# Shaping a nanobody around a loop of acylphosphatase

A phenylalanine on a loop of a bacterial acylphosphatase lay at the heart of the site addressed here. The binder was a 117-residue nanobody, mutated in successive designs, each built on and compared with the best so far, the working design. All structures and binding outcomes were computed, and none was measured at the bench.

Target sequence: MKRLEAKAFGIVQGVFYRAFARRHARTLGITGTVRNLEDGSVEVIAEGDPALLIEFLGKLKEGSFFSKVQNIQAEYKESTGGFSGFNIEG

Starting nanobody: EVQLVESGGGLVQTGGSLRLSCTASGSISSFSLLGWYRQVPGTQYELVAGILSSGSTKYEDSVKGRFTISRDNAKNTLYLQMNSLKPEDTGMYYCAGDSPREAPVSWGQGTQVTVSS

Residues are numbered sequentially along each chain, without an antibody numbering scheme. At the start, the target's Phe16 was surrounded by the nanobody's Leu33, Tyr37, Ala96 and Asp98. Nearby, the target's Phe65 and Phe66 formed a patch covered by the nanobody's Leu33, Leu47, Leu52 and Lys58.

## 1. L52F, D98G and A103G

The first design combined L52F in CDR2 with D98G and A103G in CDR3, and it ranked worse. No reliable binding pose emerged. Leu52 had rested on the target's Phe66, and Ala103 had grazed its Arg18 and Ile88. Asp98 had done much more, hydrogen-bonding to the backbone of the target's Val15 and Phe16 and forming a salt bridge with Arg18. Losing that carboxylate was the likeliest cause, though the mutations could not be separated.

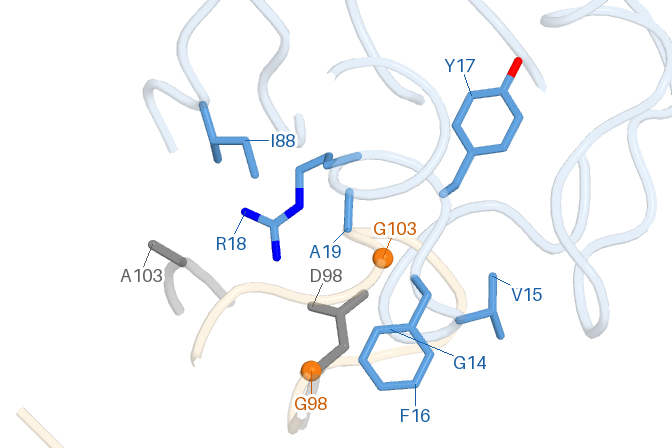
D98G and A103G overlaid on the earlier pose near the target's Phe16, Arg18 and Ile88, with old side chains gray, new ones orange and target residues blue. In every panel, a dashed line is a polar contact in that particular model; some don't hold up in repeat predictions, and the text doesn't count them.

## 2. G35T, G97R and P100Y

G35T in CDR1, with G97R and P100Y in CDR3, was predicted to impair binding severely. The model could not place this nanobody with confidence. Both glycines had lightly touched the target's Phe16, while Pro100 had lain against its Gln13 and Gly14 and made a backbone hydrogen bond to Asn36. Every replacement added bulk, so crowding was a plausible explanation.

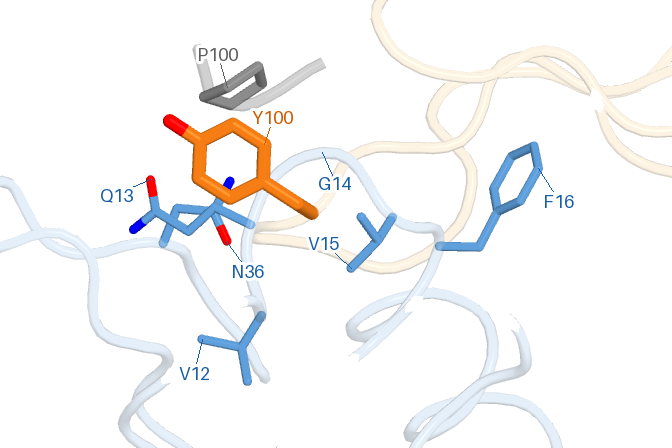
P100Y superimposed on the earlier pose beside the target's Gln13, Gly14 and Asn36.

## 3. S32N, S56T and V105I

With S32N in CDR1, S56T in CDR2 and V105I in CDR3, the design ranked better. Asn32 kept serine's hydrogen bond to the backbone of the target's Gly14, and Thr56 gained a faint contact with Phe66. Whereas Val105 had made no steady contact, Ile105 nestled against the target's Phe16, Arg18, Ala19 and Ile88. The nanobody's Leu47 also reached Phe16, while its Pro104 let go of Arg18 and Ile88. Added hydrophobic packing may have helped, but no mutation was isolated. All three entered the working design.

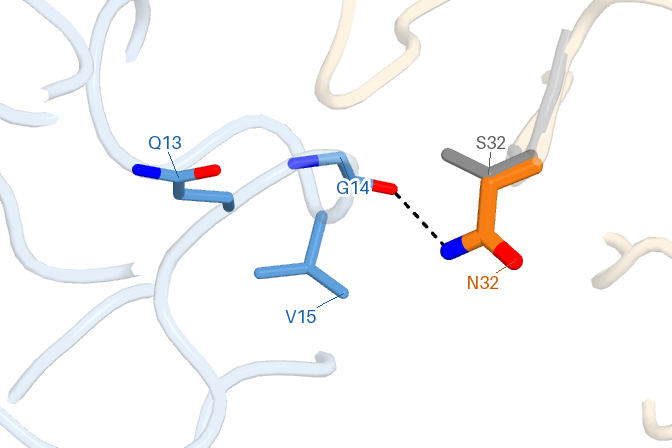
S32N next to the target's Gln13, Gly14 and Val15.

## 4. L33V, Y59F and D98F

L33V in CDR1, Y59F in CDR2 and D98F in CDR3 together ranked far worse, leaving the pose uncertain. Leu33 had contacted the target's Val15, Phe16 and Phe66, and Tyr59 had only brushed Phe65. Suspicion again fell on position 98, since a phenyl ring could replace neither aspartate's hydrogen bonds nor its charge.

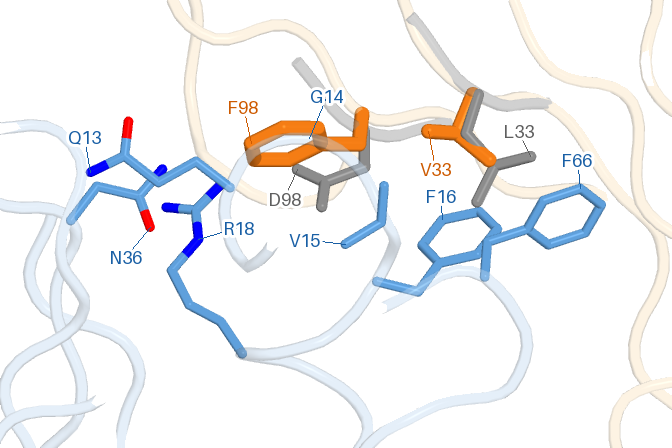
D98F and L33V mapped onto the earlier pose among the target's Val15, Phe16, Arg18 and Phe66.

## 5. G35L, I51K and G97R

The combination of G35L, I51K in CDR2 and G97R was predicted to be strongly deleterious. No dependable complex was modelled. The glycines at the edge of the target's Phe16 had been given large side chains, and Ile51, which had skimmed Phe66, had become charged. Either crowding or a poorly accommodated lysine could have been responsible.

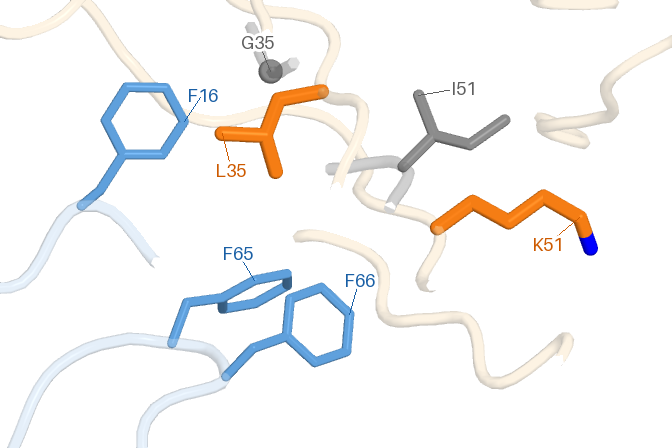
G35L and I51K with the target's Phe16, Phe65 and Phe66.

## 6. L33Q

On its own, L33Q ranked far worse. Glutamine still touched the target's Val15, Phe16 and Phe66, as leucine had, but the nanobody's Leu47 and Ile105 both lost contact with Phe16. A polar amide was probably a poor match for these oily neighbors: touching the same residues did not mean suiting them.

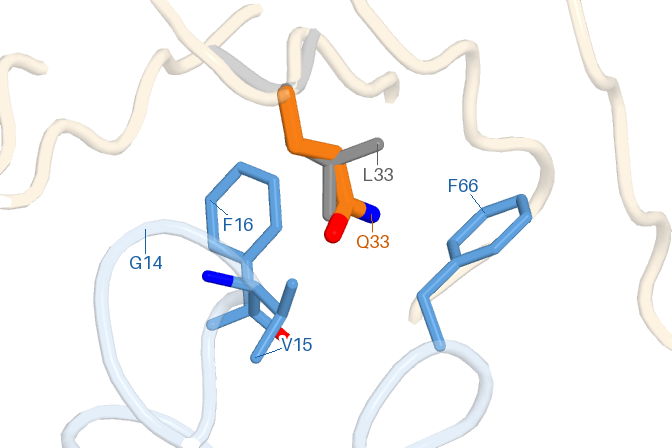
L33Q amid the target's Val15, Phe16 and Phe66.

## 7. D98R

D98R alone was predicted to impair binding greatly, and the model no longer settled on a pose. Aspartate's short, negative side chain had suited both the backbone NH groups of the target's loop and the positive Arg18. Arginine was longer, could not accept those hydrogen bonds and would be expected to repel Arg18. This strengthened the case against the earlier mutations at position 98.

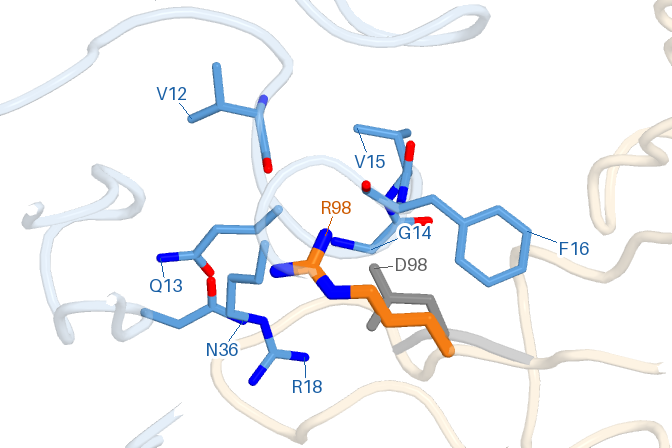
D98R placed on the earlier pose by the target's Gly14, Val15, Phe16 and Arg18.

## 8. G97S

The single mutation G97S ranked worse. Like glycine, serine made only glancing contact with the target's Phe16, so the contacts did not explain the drop. Perhaps the base of CDR3 had no room for a side chain, or needed glycine's backbone freedom.

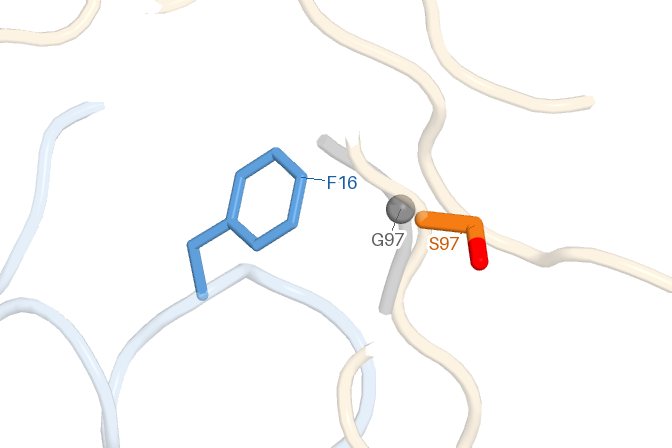
G97S beside the target's Phe16.

## 9. N32S

N32S, restoring the original serine, was predicted to improve binding and was carried forward. Ser32 retained the hydrogen bond to the target's Gly14 backbone, though without asparagine's packing. The nanobody's Arg101 gained a backbone hydrogen bond to Gln13, as Pro100 eased away from that target residue. A small donor apparently sufficed, which suggested that the gain in design 3 had come from S56T, V105I or both.

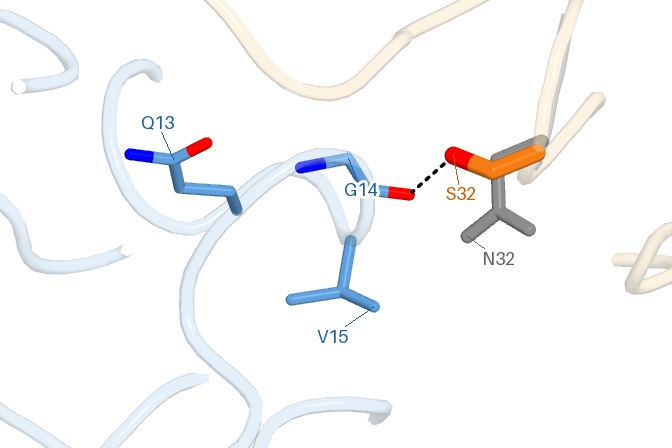
N32S alongside the target's Gln13, Gly14 and Val15.

## 10. I51V, K58L and G97F

A design carrying I51V and K58L in CDR2, plus G97F, ranked far worse and could not be confidently positioned. Lys58 had lain across the target's Phe65 and Phe66 and hydrogen-bonded to the Phe65 backbone, a bond that a leucine side chain could not make. Ile51 had only grazed Phe66. A ring at position 97, where even serine had ranked worse, was another likely liability.

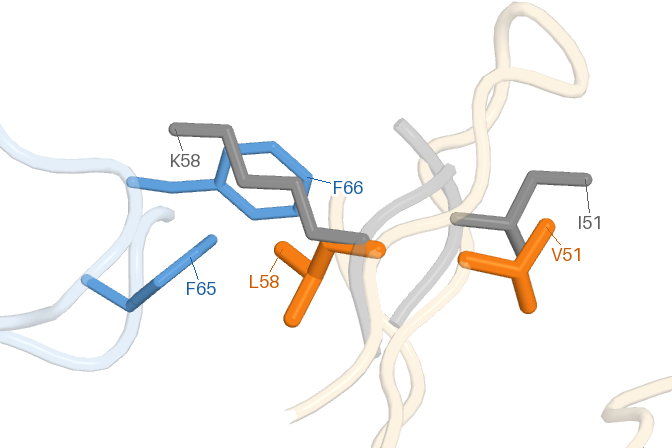
K58L and I51V near the target's Phe65 and Phe66.

## 11. K58F, Y59F and P100Q

K58F, Y59F and P100Q were jointly predicted to be highly deleterious. No trustworthy pose remained. Tyr59 had been marginal to the target's Phe65, and Pro100 by then only brushed Gln13, Gly14 and Asn36. Losing lysine's hydrogen bond may have mattered, as may losing proline's restraint on CDR3.

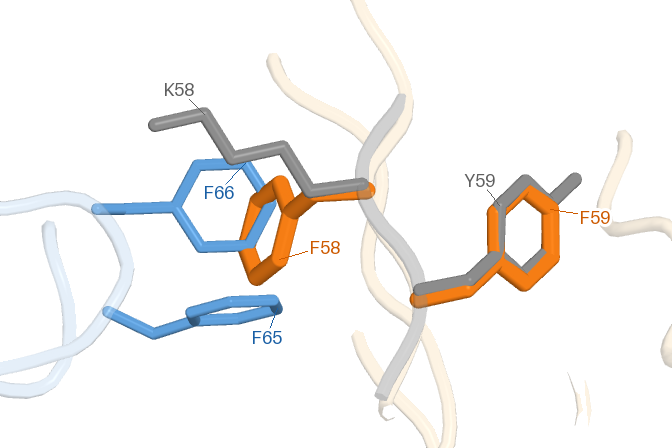
K58F and Y59F overlaid on the earlier pose at the target's Phe65 and Phe66.

## 12. G97Y

G97Y by itself ranked far worse, with no convincing pose. Glycine's slight contact with the target's Phe16 evidently did not signal a cavity waiting to be filled. The larger penalty for tyrosine than for serine was consistent with a cramped position.

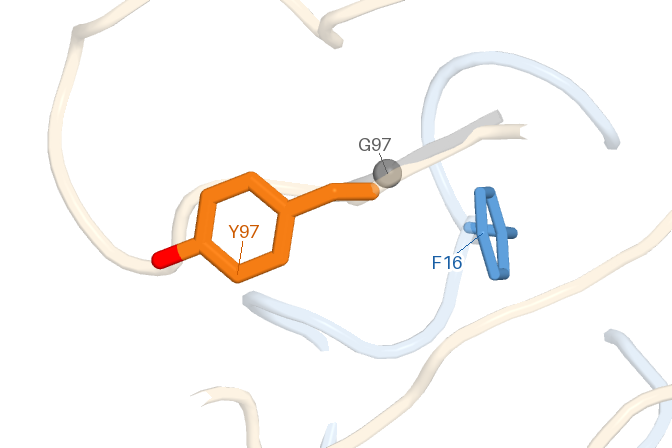
G97Y next to the target's Phe16.

## 13. L52Y, K58R and G97A

Together, L52Y, K58R and G97A were predicted to impair binding substantially. Tyr52 still met the target's Phe66, and Arg58 still covered Phe65 and Phe66, but lysine's hydrogen bond was gone. The nanobody's Leu47 left Phe16, and CDR3 exchanged backbone hydrogen bonds, gaining some through Ser99 and Pro100 and losing those of Arg101. Ala97 touched Phe16 as lightly as glycine had. The blame could not be apportioned.

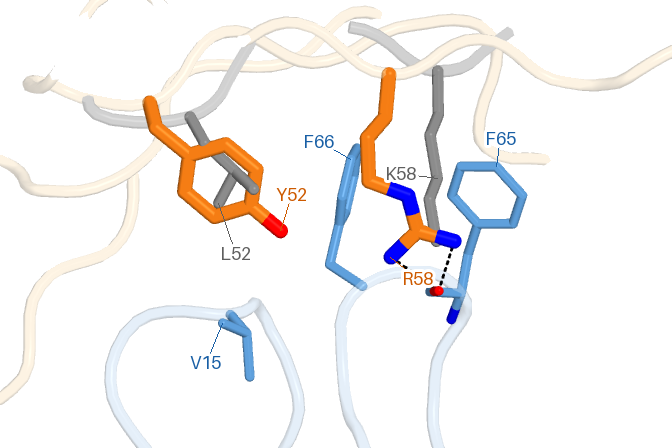
K58R and L52Y with the target's Val15, Phe65 and Phe66.

## 14. E102R

E102R in CDR3 was predicted to be neutral and was not adopted. Both side chains rested on the target's last residue, Gly90, and arginine also came close to its like-charged Arg35. Tolerance of a charge reversal suggested an exposed, peripheral position.

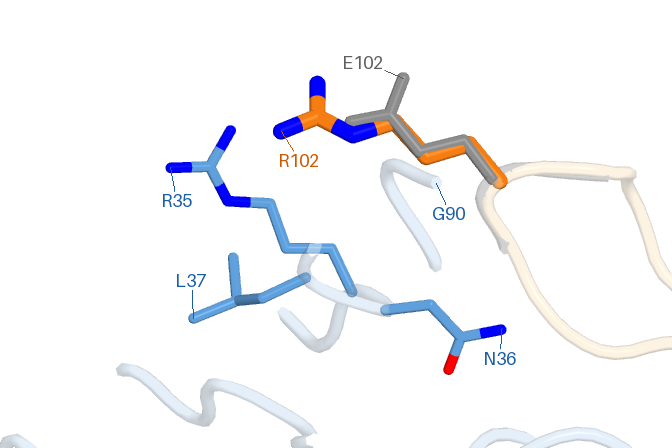
E102R near the target's Arg35 and Gly90.

## 15. L33V

L33V, this time alone, ranked better and joined the working design. Valine preserved leucine's contacts with the target's Val15, Phe16 and Phe66, although the nanobody's Leu47 lost touch with Phe66. The contacts gave no clear reason for the gain; a compact hydrophobic group may simply have fitted more comfortably. Design 4 had therefore probably suffered from its other mutations.

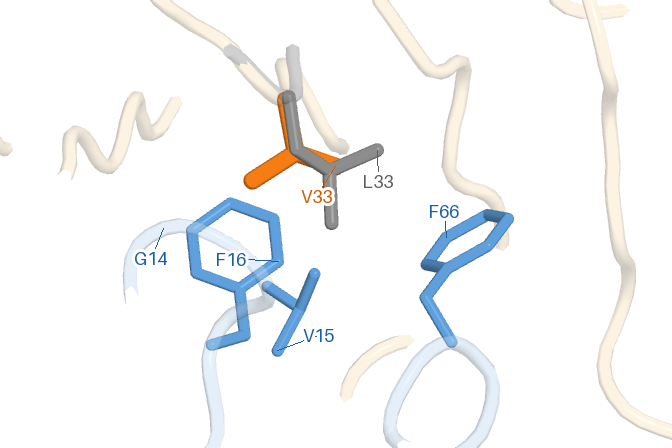
L33V among the target's Val15, Phe16 and Phe66.

## 16. I51W

A large loss of binding was predicted for I51W. Tryptophan touched the target's Phe66 no more than isoleucine had, and a salt bridge between the nanobody's Glu46 and the target's Arg23 disappeared. Position 51 usually faces a nanobody's core, so the bulky ring may have disturbed the binding surface indirectly.

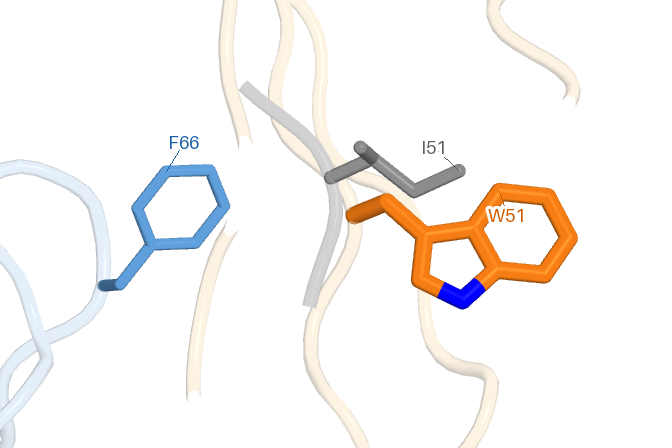
I51W with the target's Phe66.

## 17. S99T, R101S and E102R

S99T, R101S and E102R, all in CDR3, were predicted to be beneficial and were kept. Ser99 had only skirted the target, whereas Thr99 formed a backbone-to-backbone hydrogen bond with its Gly14. The backbone hydrogen bond at position 101 moved from the target's Gln13 to Asn36, and Arg102 settled against Gly90. Since E102R alone had been neutral, the gain probably involved the other mutations, perhaps through a reseated loop.

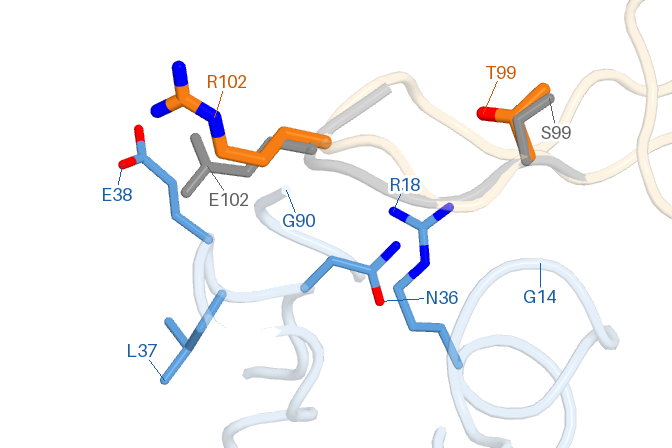
E102R and S99T near the target's Gly14, Arg18, Asn36 and Gly90.

## What the target wanted

That design was the best overall. Carrying L33V, S56T, S99T, R101S, E102R and V105I, it ranked far better than the start and had a confidently predicted interface.

Final nanobody: EVQLVESGGGLVQTGGSLRLSCTASGSISSFSVLGWYRQVPGTQYELVAGILSSGTTKYEDSVKGRFTISRDNAKNTLYLQMNSLKPEDTGMYYCAGDTPSRAPISWGQGTQVTVSS

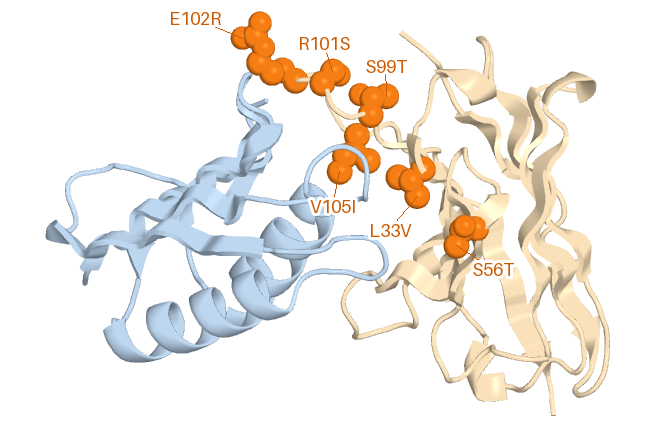
The final complex, with the target pale blue, the nanobody pale orange and side chains that differ from the start shown as orange spheres.

The predictions favored a hydrophobic enclosure for the target's Phe16, built from the nanobody's Val33, Tyr37, Leu47, Ala96 and Ile105. At position 33, valine was preferred to leucine, and polar glutamine fared far worse. Asp98 appeared to be the polar anchor, engaging the target's loop backbone and Arg18, with small Ser32 and the CDR3 backbone adding hydrogen bonds around it. Leu52 and Lys58 covered the target's Phe65–Phe66 patch; every design that changed them lost ground, though always alongside other mutations.

The predictions argued against replacing Asp98, adding any of the tested side chains at Gly97, or putting tryptophan at position 51, and less directly against enlarging Gly35. They left room for variation along CDR3 at positions 99, 101 and 102, provided the packing around the target's Phe16 and the aspartate anchor stayed intact.